Biochemist: The target is a DUF2442 domain-containing protein from Herbaspirillum: MRWEVVELKQCGKYALQVRFRDGMEGSVRFLPSFFRGVFAELQDPAQFSRVRLVDGVVTWPGELDLAPDAMHDEIKRNGQWLLA

The starting nanobody, numbered sequentially along its chain, is: EVQLVESGGGLVQPGGSLRLSCAASGRTFSRYNMAWFRQAPGQEREFVAGIIYIARATLYADSVRGRFTNSRDNSKNTLYLQMNSLRAEDTAVYYCAAAQYNSNDFEFRPSEFAYWGQGTLVTVSS

Structural biologist: All structures and outcomes here are computed predictions, not measurements.

Biochemist: Consider R to N at binder position 31. Does it raise, lower or preserve binding?

Structural biologist: It lowers predicted binding. R31, in CDR1, forms a salt bridge with the target's E74, despite lying near the target's positive R77. The shorter, neutral asparagine makes no lasting contact, so losing that bridge probably explains the drop. The starting design remains the running best.

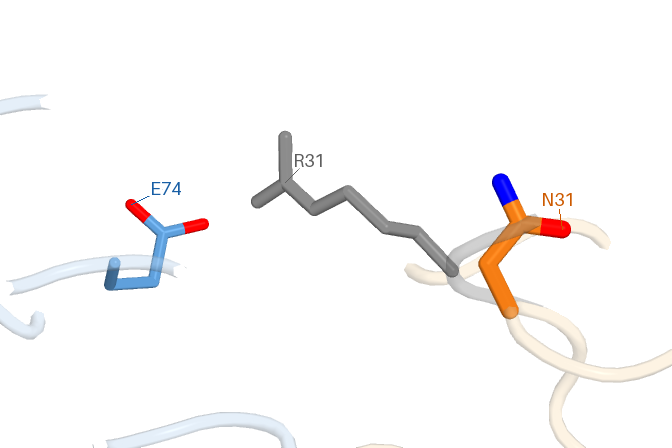
R to N at position 31 near the target's E74, with the old side chain gray, the new one orange and target residues blue. These views use one predicted model apiece and draw its polar contacts as dashes; the text counts only contacts that most of the models share.

Biochemist: Which direction does binding move with A to S at position 55, A to I at 57 and S to N at 103?

Structural biologist: Upward, in the predictions, making this mutant the running best. In CDR2, A55 only grazes the target, whereas serine hydrogen-bonds to both the backbone and side chain of the target's D65. Position 57 trades a backbone hydrogen bond with D65 for hydrophobic packing against the target's V38 and L64. Position 103, in CDR3, stays peripheral. The binder's R56 also gains a salt bridge with D65, and its Y53 now packs against the target's E74. No single substitution can take the credit.

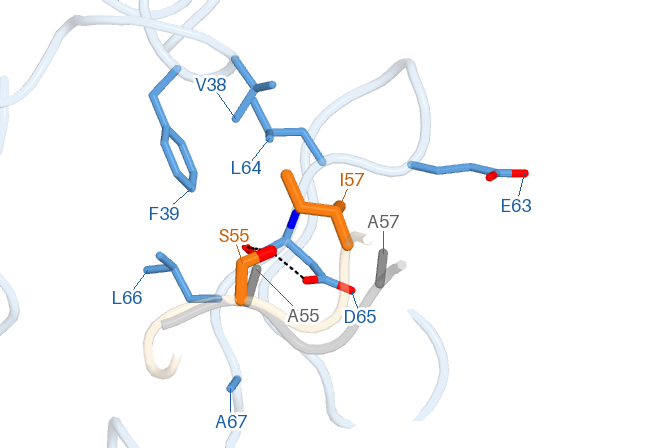
A to S at position 55 and A to I at 57, with the target's V38, L64 and D65.

Biochemist: Could I to L at position 52 boost affinity?

Structural biologist: No, predicted binding stays about level, and the running best stands. I52 only brushes the target's F39. Leucine makes no steady contact, and the binder's I57 slips off the target's V38, apparently at little cost.

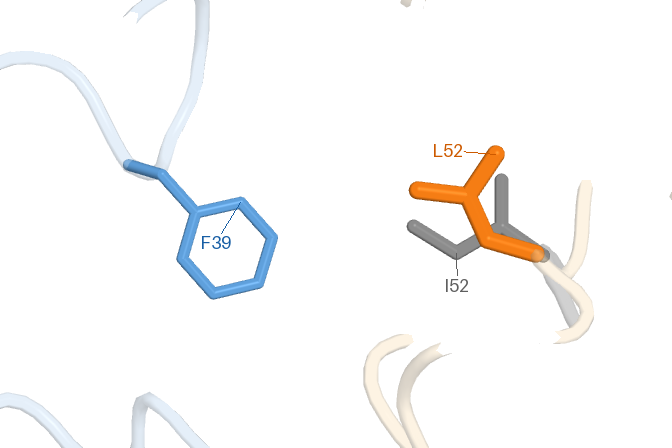
I to L at position 52, beside the target's F39.

Biochemist: Do S to R at position 55 and N to D at 104 make a better binder?

Structural biologist: No, a far worse one by prediction, so neither is kept. The mutant has no reliable docked arrangement. N104 only skims the target's R36, while S55 hydrogen-bonds to its D65. Arginine complements that aspartate's charge but may be too bulky here.

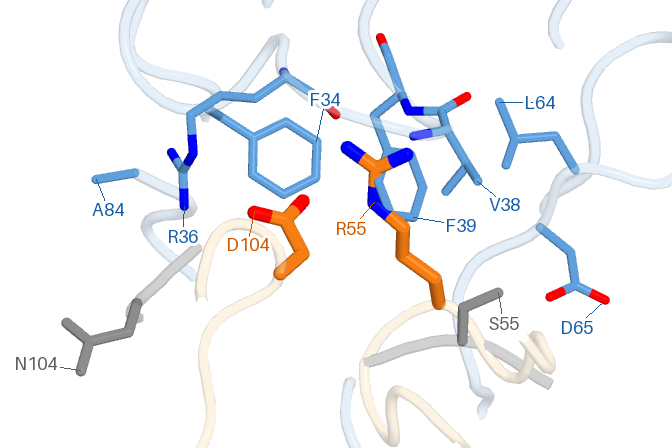
S to R at position 55 and N to D at 104, overlaid on the running best's pose near the target's D65 and R36.

Biochemist: Statement: R to Q at position 31, R to K at 56 and N to F at 103 would impair recognition. True?

Structural biologist: True, predicted recognition is severely impaired, and the mutant is dropped. Its placement is uncertain. Glutamine cannot keep the salt bridge with the target's E74. Lysine keeps R56's charge but lacks the flat guanidinium group, which may suit the target's D65 better. Phenylalanine adds bulk at the interface's edge.

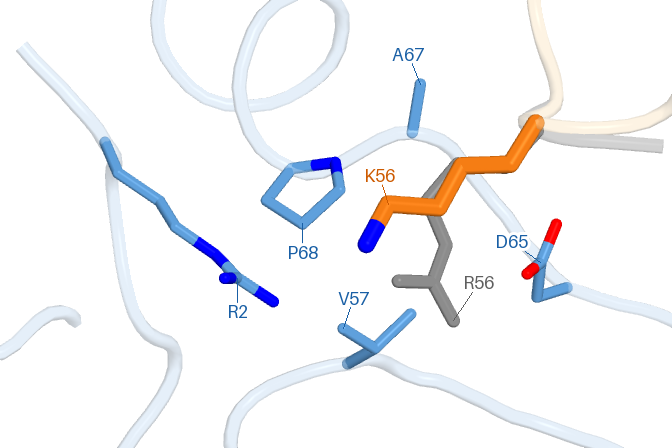
R to K at position 56, with the target's V57, D65, A67 and P68.

Biochemist: What happens with R to K at position 56, N to D at 104 and F to W at 106?

Structural biologist: Predicted binding deteriorates sharply, with no convincing complex, so the running best holds. F106 lies against the target's F34 and F39, where tryptophan might be too large. The other two substitutions have each appeared in another poor mutant, but never alone.

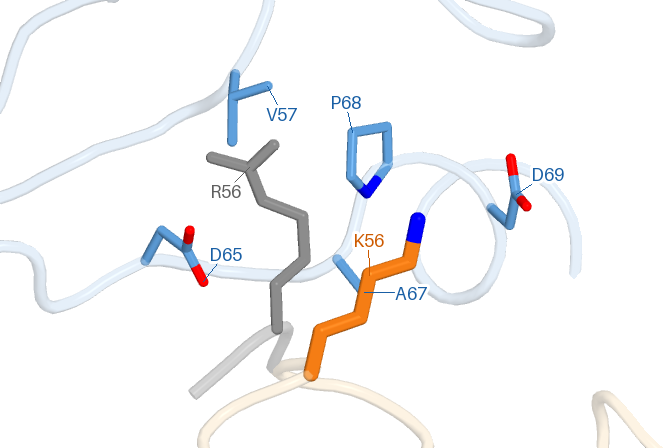
R to K at position 56, overlaid on the running best's pose near the target's V57, D65 and P68.

Biochemist: Consider Y to F at position 53 and I to D at 57. Is binding raised, lowered or preserved?

Structural biologist: Greatly lowered in the model, which cannot place this mutant confidently. Phenylalanine lacks the hydroxyl available to Y53, which hydrogen-bonds to the target's E74 and A70 backbone. Aspartate brings a charge where isoleucine covers the target's hydrophobic V38 and L64. Either could be costly, and neither is kept.

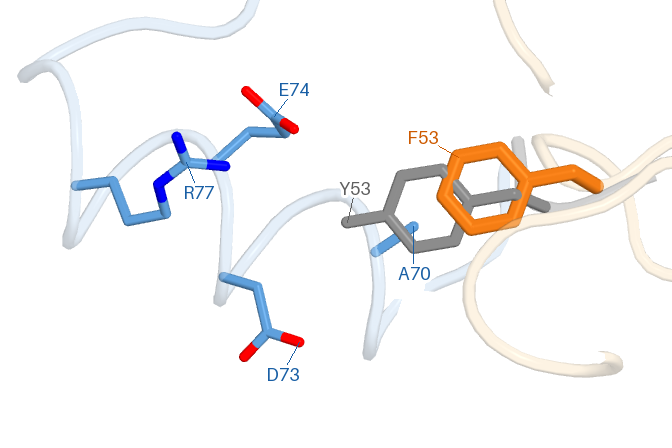
Y to F at position 53, with the target's A70 and E74.

Biochemist: Which way does binding move with Y to N at position 53, R to S at 56 and I to V at 57?

Structural biologist: Steeply downward, by prediction, leaving the running best unchanged. No dependable pose emerges. All three side chains shrink, plausibly giving up ring packing on the target's A70 and E74, the salt bridge with its D65, and some coverage of its V38 and L64.

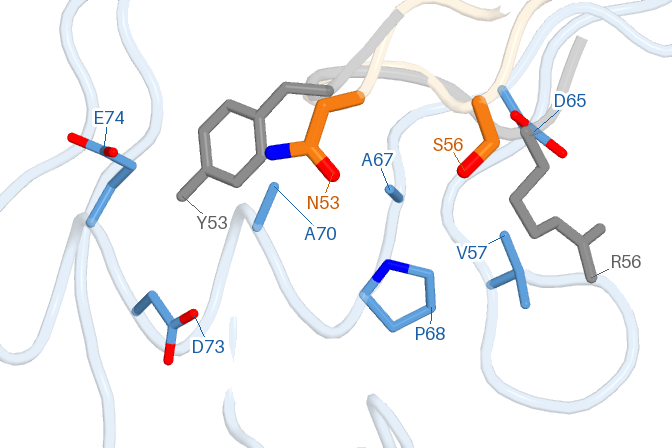
Y to N at position 53 and R to S at 56, overlaid on the running best's pose near the target's D65, A70 and E74.

Biochemist: Could R to Y at position 31, Y to T at 53 and L to Y at 59 strengthen binding?

Structural biologist: No, they are predicted to weaken it greatly and are discarded. The docking is unresolved, but R31 and Y53 both engage the target's E74, so replacing them together may leave it unpartnered. Tyrosine at 59 also enlarges a side chain resting on the target's V38.

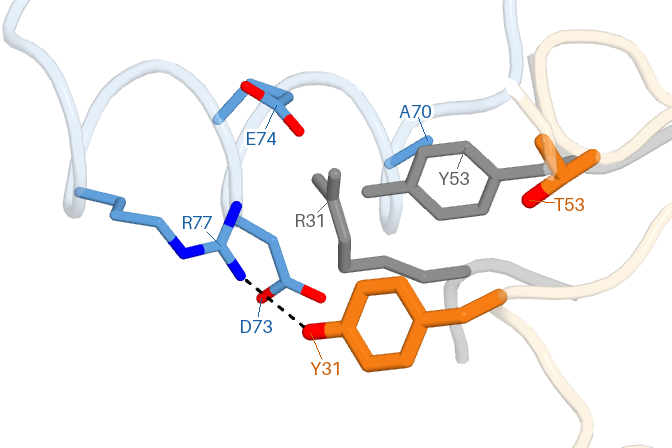
R to Y at position 31 and Y to T at 53, with the target's A70, E74 and R77.

Biochemist: Do I to Y at position 54, S to K at 55 and I to K at 57 improve the binder?

Structural biologist: No, it is predicted to be far worse, without a trustworthy pose, so none is retained. I54 nestles among the target's F34, F39, W81 and L83, and its backbone hydrogen-bonds to that of the target's A67. Tyrosine may strain that fit, while the lysines replace a compact hydrogen-bonding residue and a hydrophobic one.

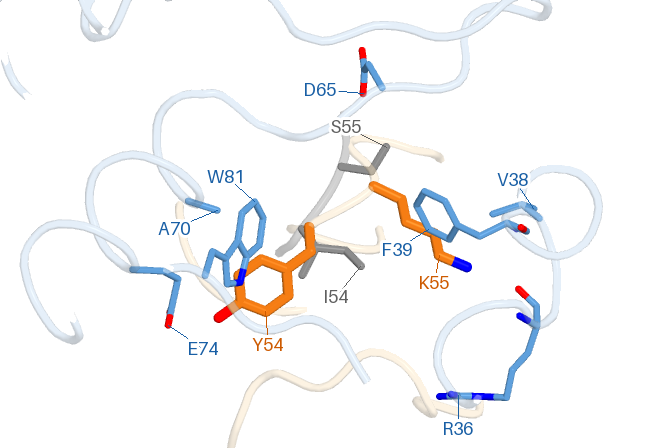
I to Y at position 54 and S to K at 55, overlaid on the running best's pose near the target's F39, D65 and W81.

Biochemist: Statement: I to S at position 54 would impair recognition. True?

Structural biologist: True, predicted recognition suffers badly, and isoleucine stays. This substitution alone leaves the binder without a settled pose. Small, polar serine presumably cannot fill the target's hydrophobic pocket.

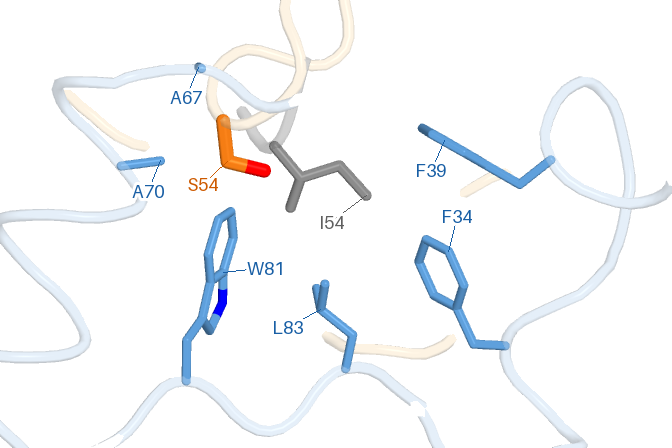
I to S at position 54, overlaid on the running best's pose among the target's F34, F39, W81 and L83.

Biochemist: What happens with N to Q at position 102 and N to L at 104?

Structural biologist: Predicted binding improves, and this mutant becomes the running best. Position 102 has no stable contact either way. Position 104 goes from skimming the target's R36 to hydrogen-bonding with it through the binder's backbone, perhaps because CDR3 settles differently. Meanwhile, the binder's I54 loses the target's L83, and its F106 loses the target's F34, so the contacts only partly explain the gain.

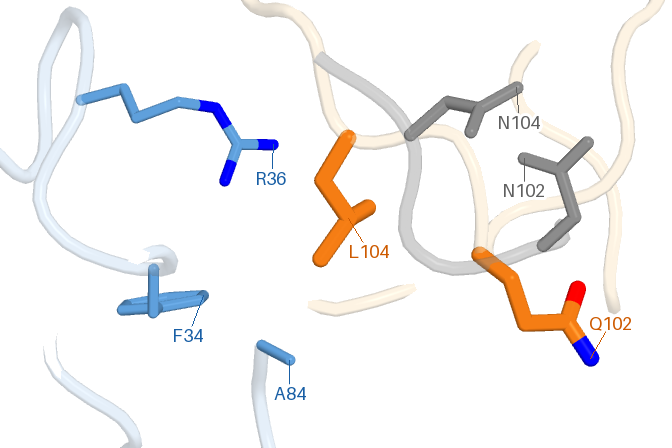
N to Q at position 102 and N to L at 104, with the target's F34 and R36.

Biochemist: Consider I to Y at position 54 and S to A at 55. Does binding rise, fall or hold?

Structural biologist: It falls sharply in the predictions, with no credible pose, and both are set aside. Alanine removes the hydroxyl that engages the target's D65, while tyrosine may crowd the neighboring pocket.

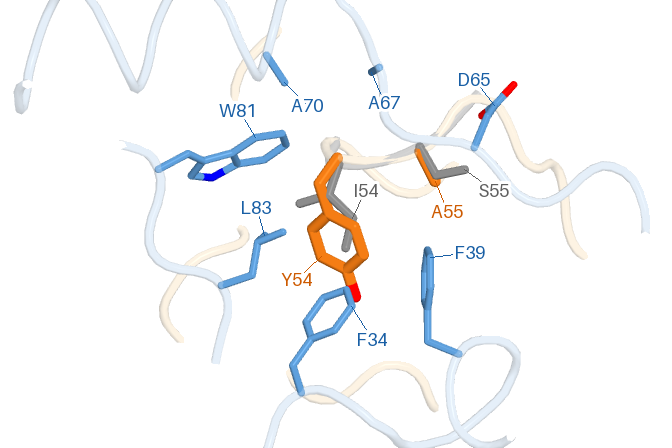
I to Y at position 54 and S to A at 55, with the target's F39, D65 and W81.

Biochemist: Which direction does binding take with R to E at position 31, I to Y at 54 and L to W at 104?

Structural biologist: Far downward, as modelled, so the running best stays. This mutant does dock. E31 pairs with the target's R77 instead of E74, and Y54 keeps the pocket contacts and adds the target's L83. Other new contacts include a hydrogen bond from the binder's S30 to the target's D73. However, the binder's Y53 also leaves E74, and W104 loses the hydrogen bond to the target's R36. Those losses may outweigh the gains.

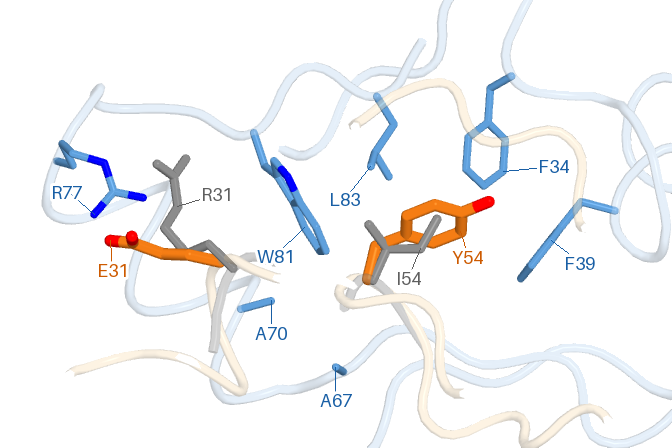
R to E at position 31 and I to Y at 54, with the target's F34, F39, R77 and W81.

Biochemist: Could S to D at position 55 and L to P at 104 boost affinity?

Structural biologist: No, predicted affinity plunges, the pose is uncertain, and neither is adopted. Aspartate would face the target's like-charged D65. Proline has no backbone NH and restricts loop shape, which could disrupt the bond to the target's R36.

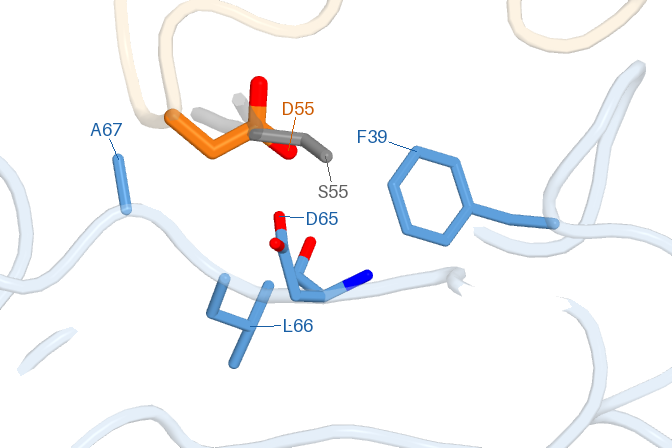
S to D at position 55, overlaid on the running best's pose near the target's F39 and D65.

Biochemist: Does S to D at position 55 alone make a better binder?

Structural biologist: No, a far worse one by prediction, again without a reliable pose, so serine stays. The aspartate is sufficient without the proline, probably because it replaces a hydrogen-bond donor with a charge that repels the target's D65.

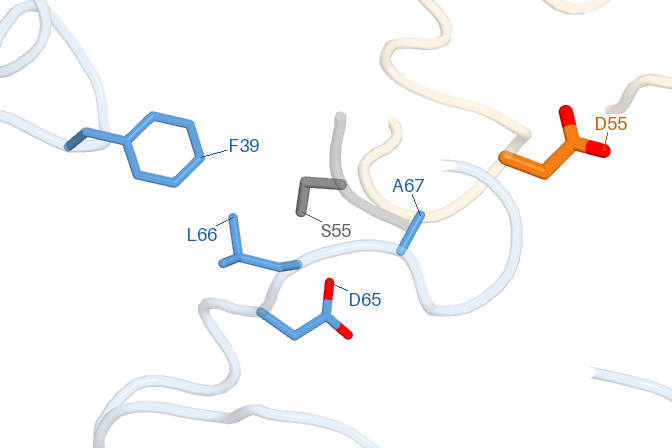
S to D at position 55 alone, overlaid on the running best's pose beside the target's D65, L66 and A67.

Biochemist: Statement: I to V at position 54 would impair recognition. True?

Structural biologist: Not true; predicted recognition improves, giving a new running best. Valine keeps the packing on the target's F34, F39 and W81 and the backbone bond to its A67, and regains its L83. Tyrosine reaches L83 too, so that contact alone may not explain the gain. A compact, branched hydrophobic side chain may simply seat better.

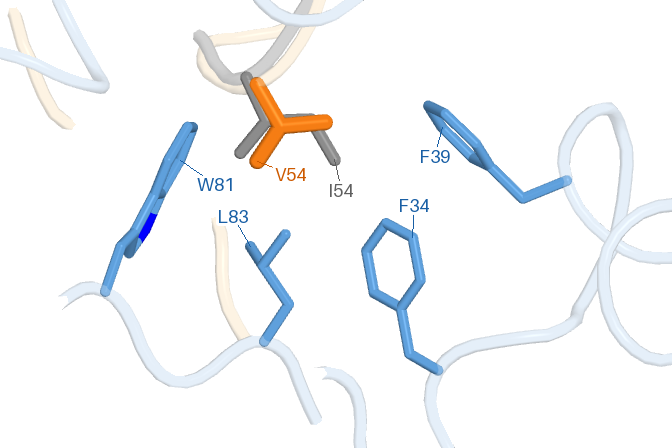
I to V at position 54, among the target's F34, F39, W81 and L83.

Biochemist: Which design is best overall?

Structural biologist: That last mutant, carrying V54, S55, I57, Q102, N103 and L104. Its modelled interface is confident, and its predicted binding is far better than the starting design's: EVQLVESGGGLVQPGGSLRLSCAASGRTFSRYNMAWFRQAPGQEREFVAGIIYVSRITLYADSVRGRFTNSRDNSKNTLYLQMNSLRAEDTAVYYCAAAQYQNLDFEFRPSEFAYWGQGTLVTVSS

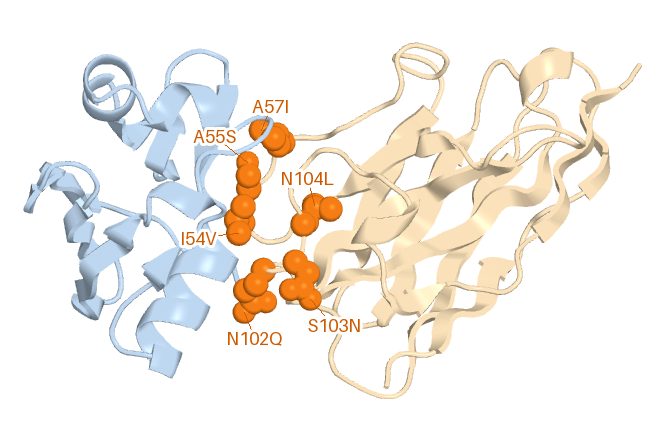
The final complex, with the target pale blue, the binder pale orange and side chains that differ from the start as orange spheres.

Biochemist: What does this target want from a binder?

Structural biologist: The predictions favor an interface centered on CDR2. Binder position 54 needs a compact hydrophobic side chain for the target's aromatic pocket, with valine the best tried. Serine at 55 and arginine at 56 engage the target's D65, while isoleucine at 57 covers its V38 and L64. The binder's R31 and Y53 hold the target's E74. In CDR3, the L104 backbone, D105 and F106 meet the target's R36, with F106 also against its G37 and F39. Support for most of these choices comes from contacts and combined substitutions.

The clearest things to avoid are serine at 54, aspartate at 55 and asparagine at 31, each unfavorable alone in the predictions. Tyrosine at 54, long basic residues at 55, lysine at 56 and charges at 57 also look unpromising, though they appear only in combinations.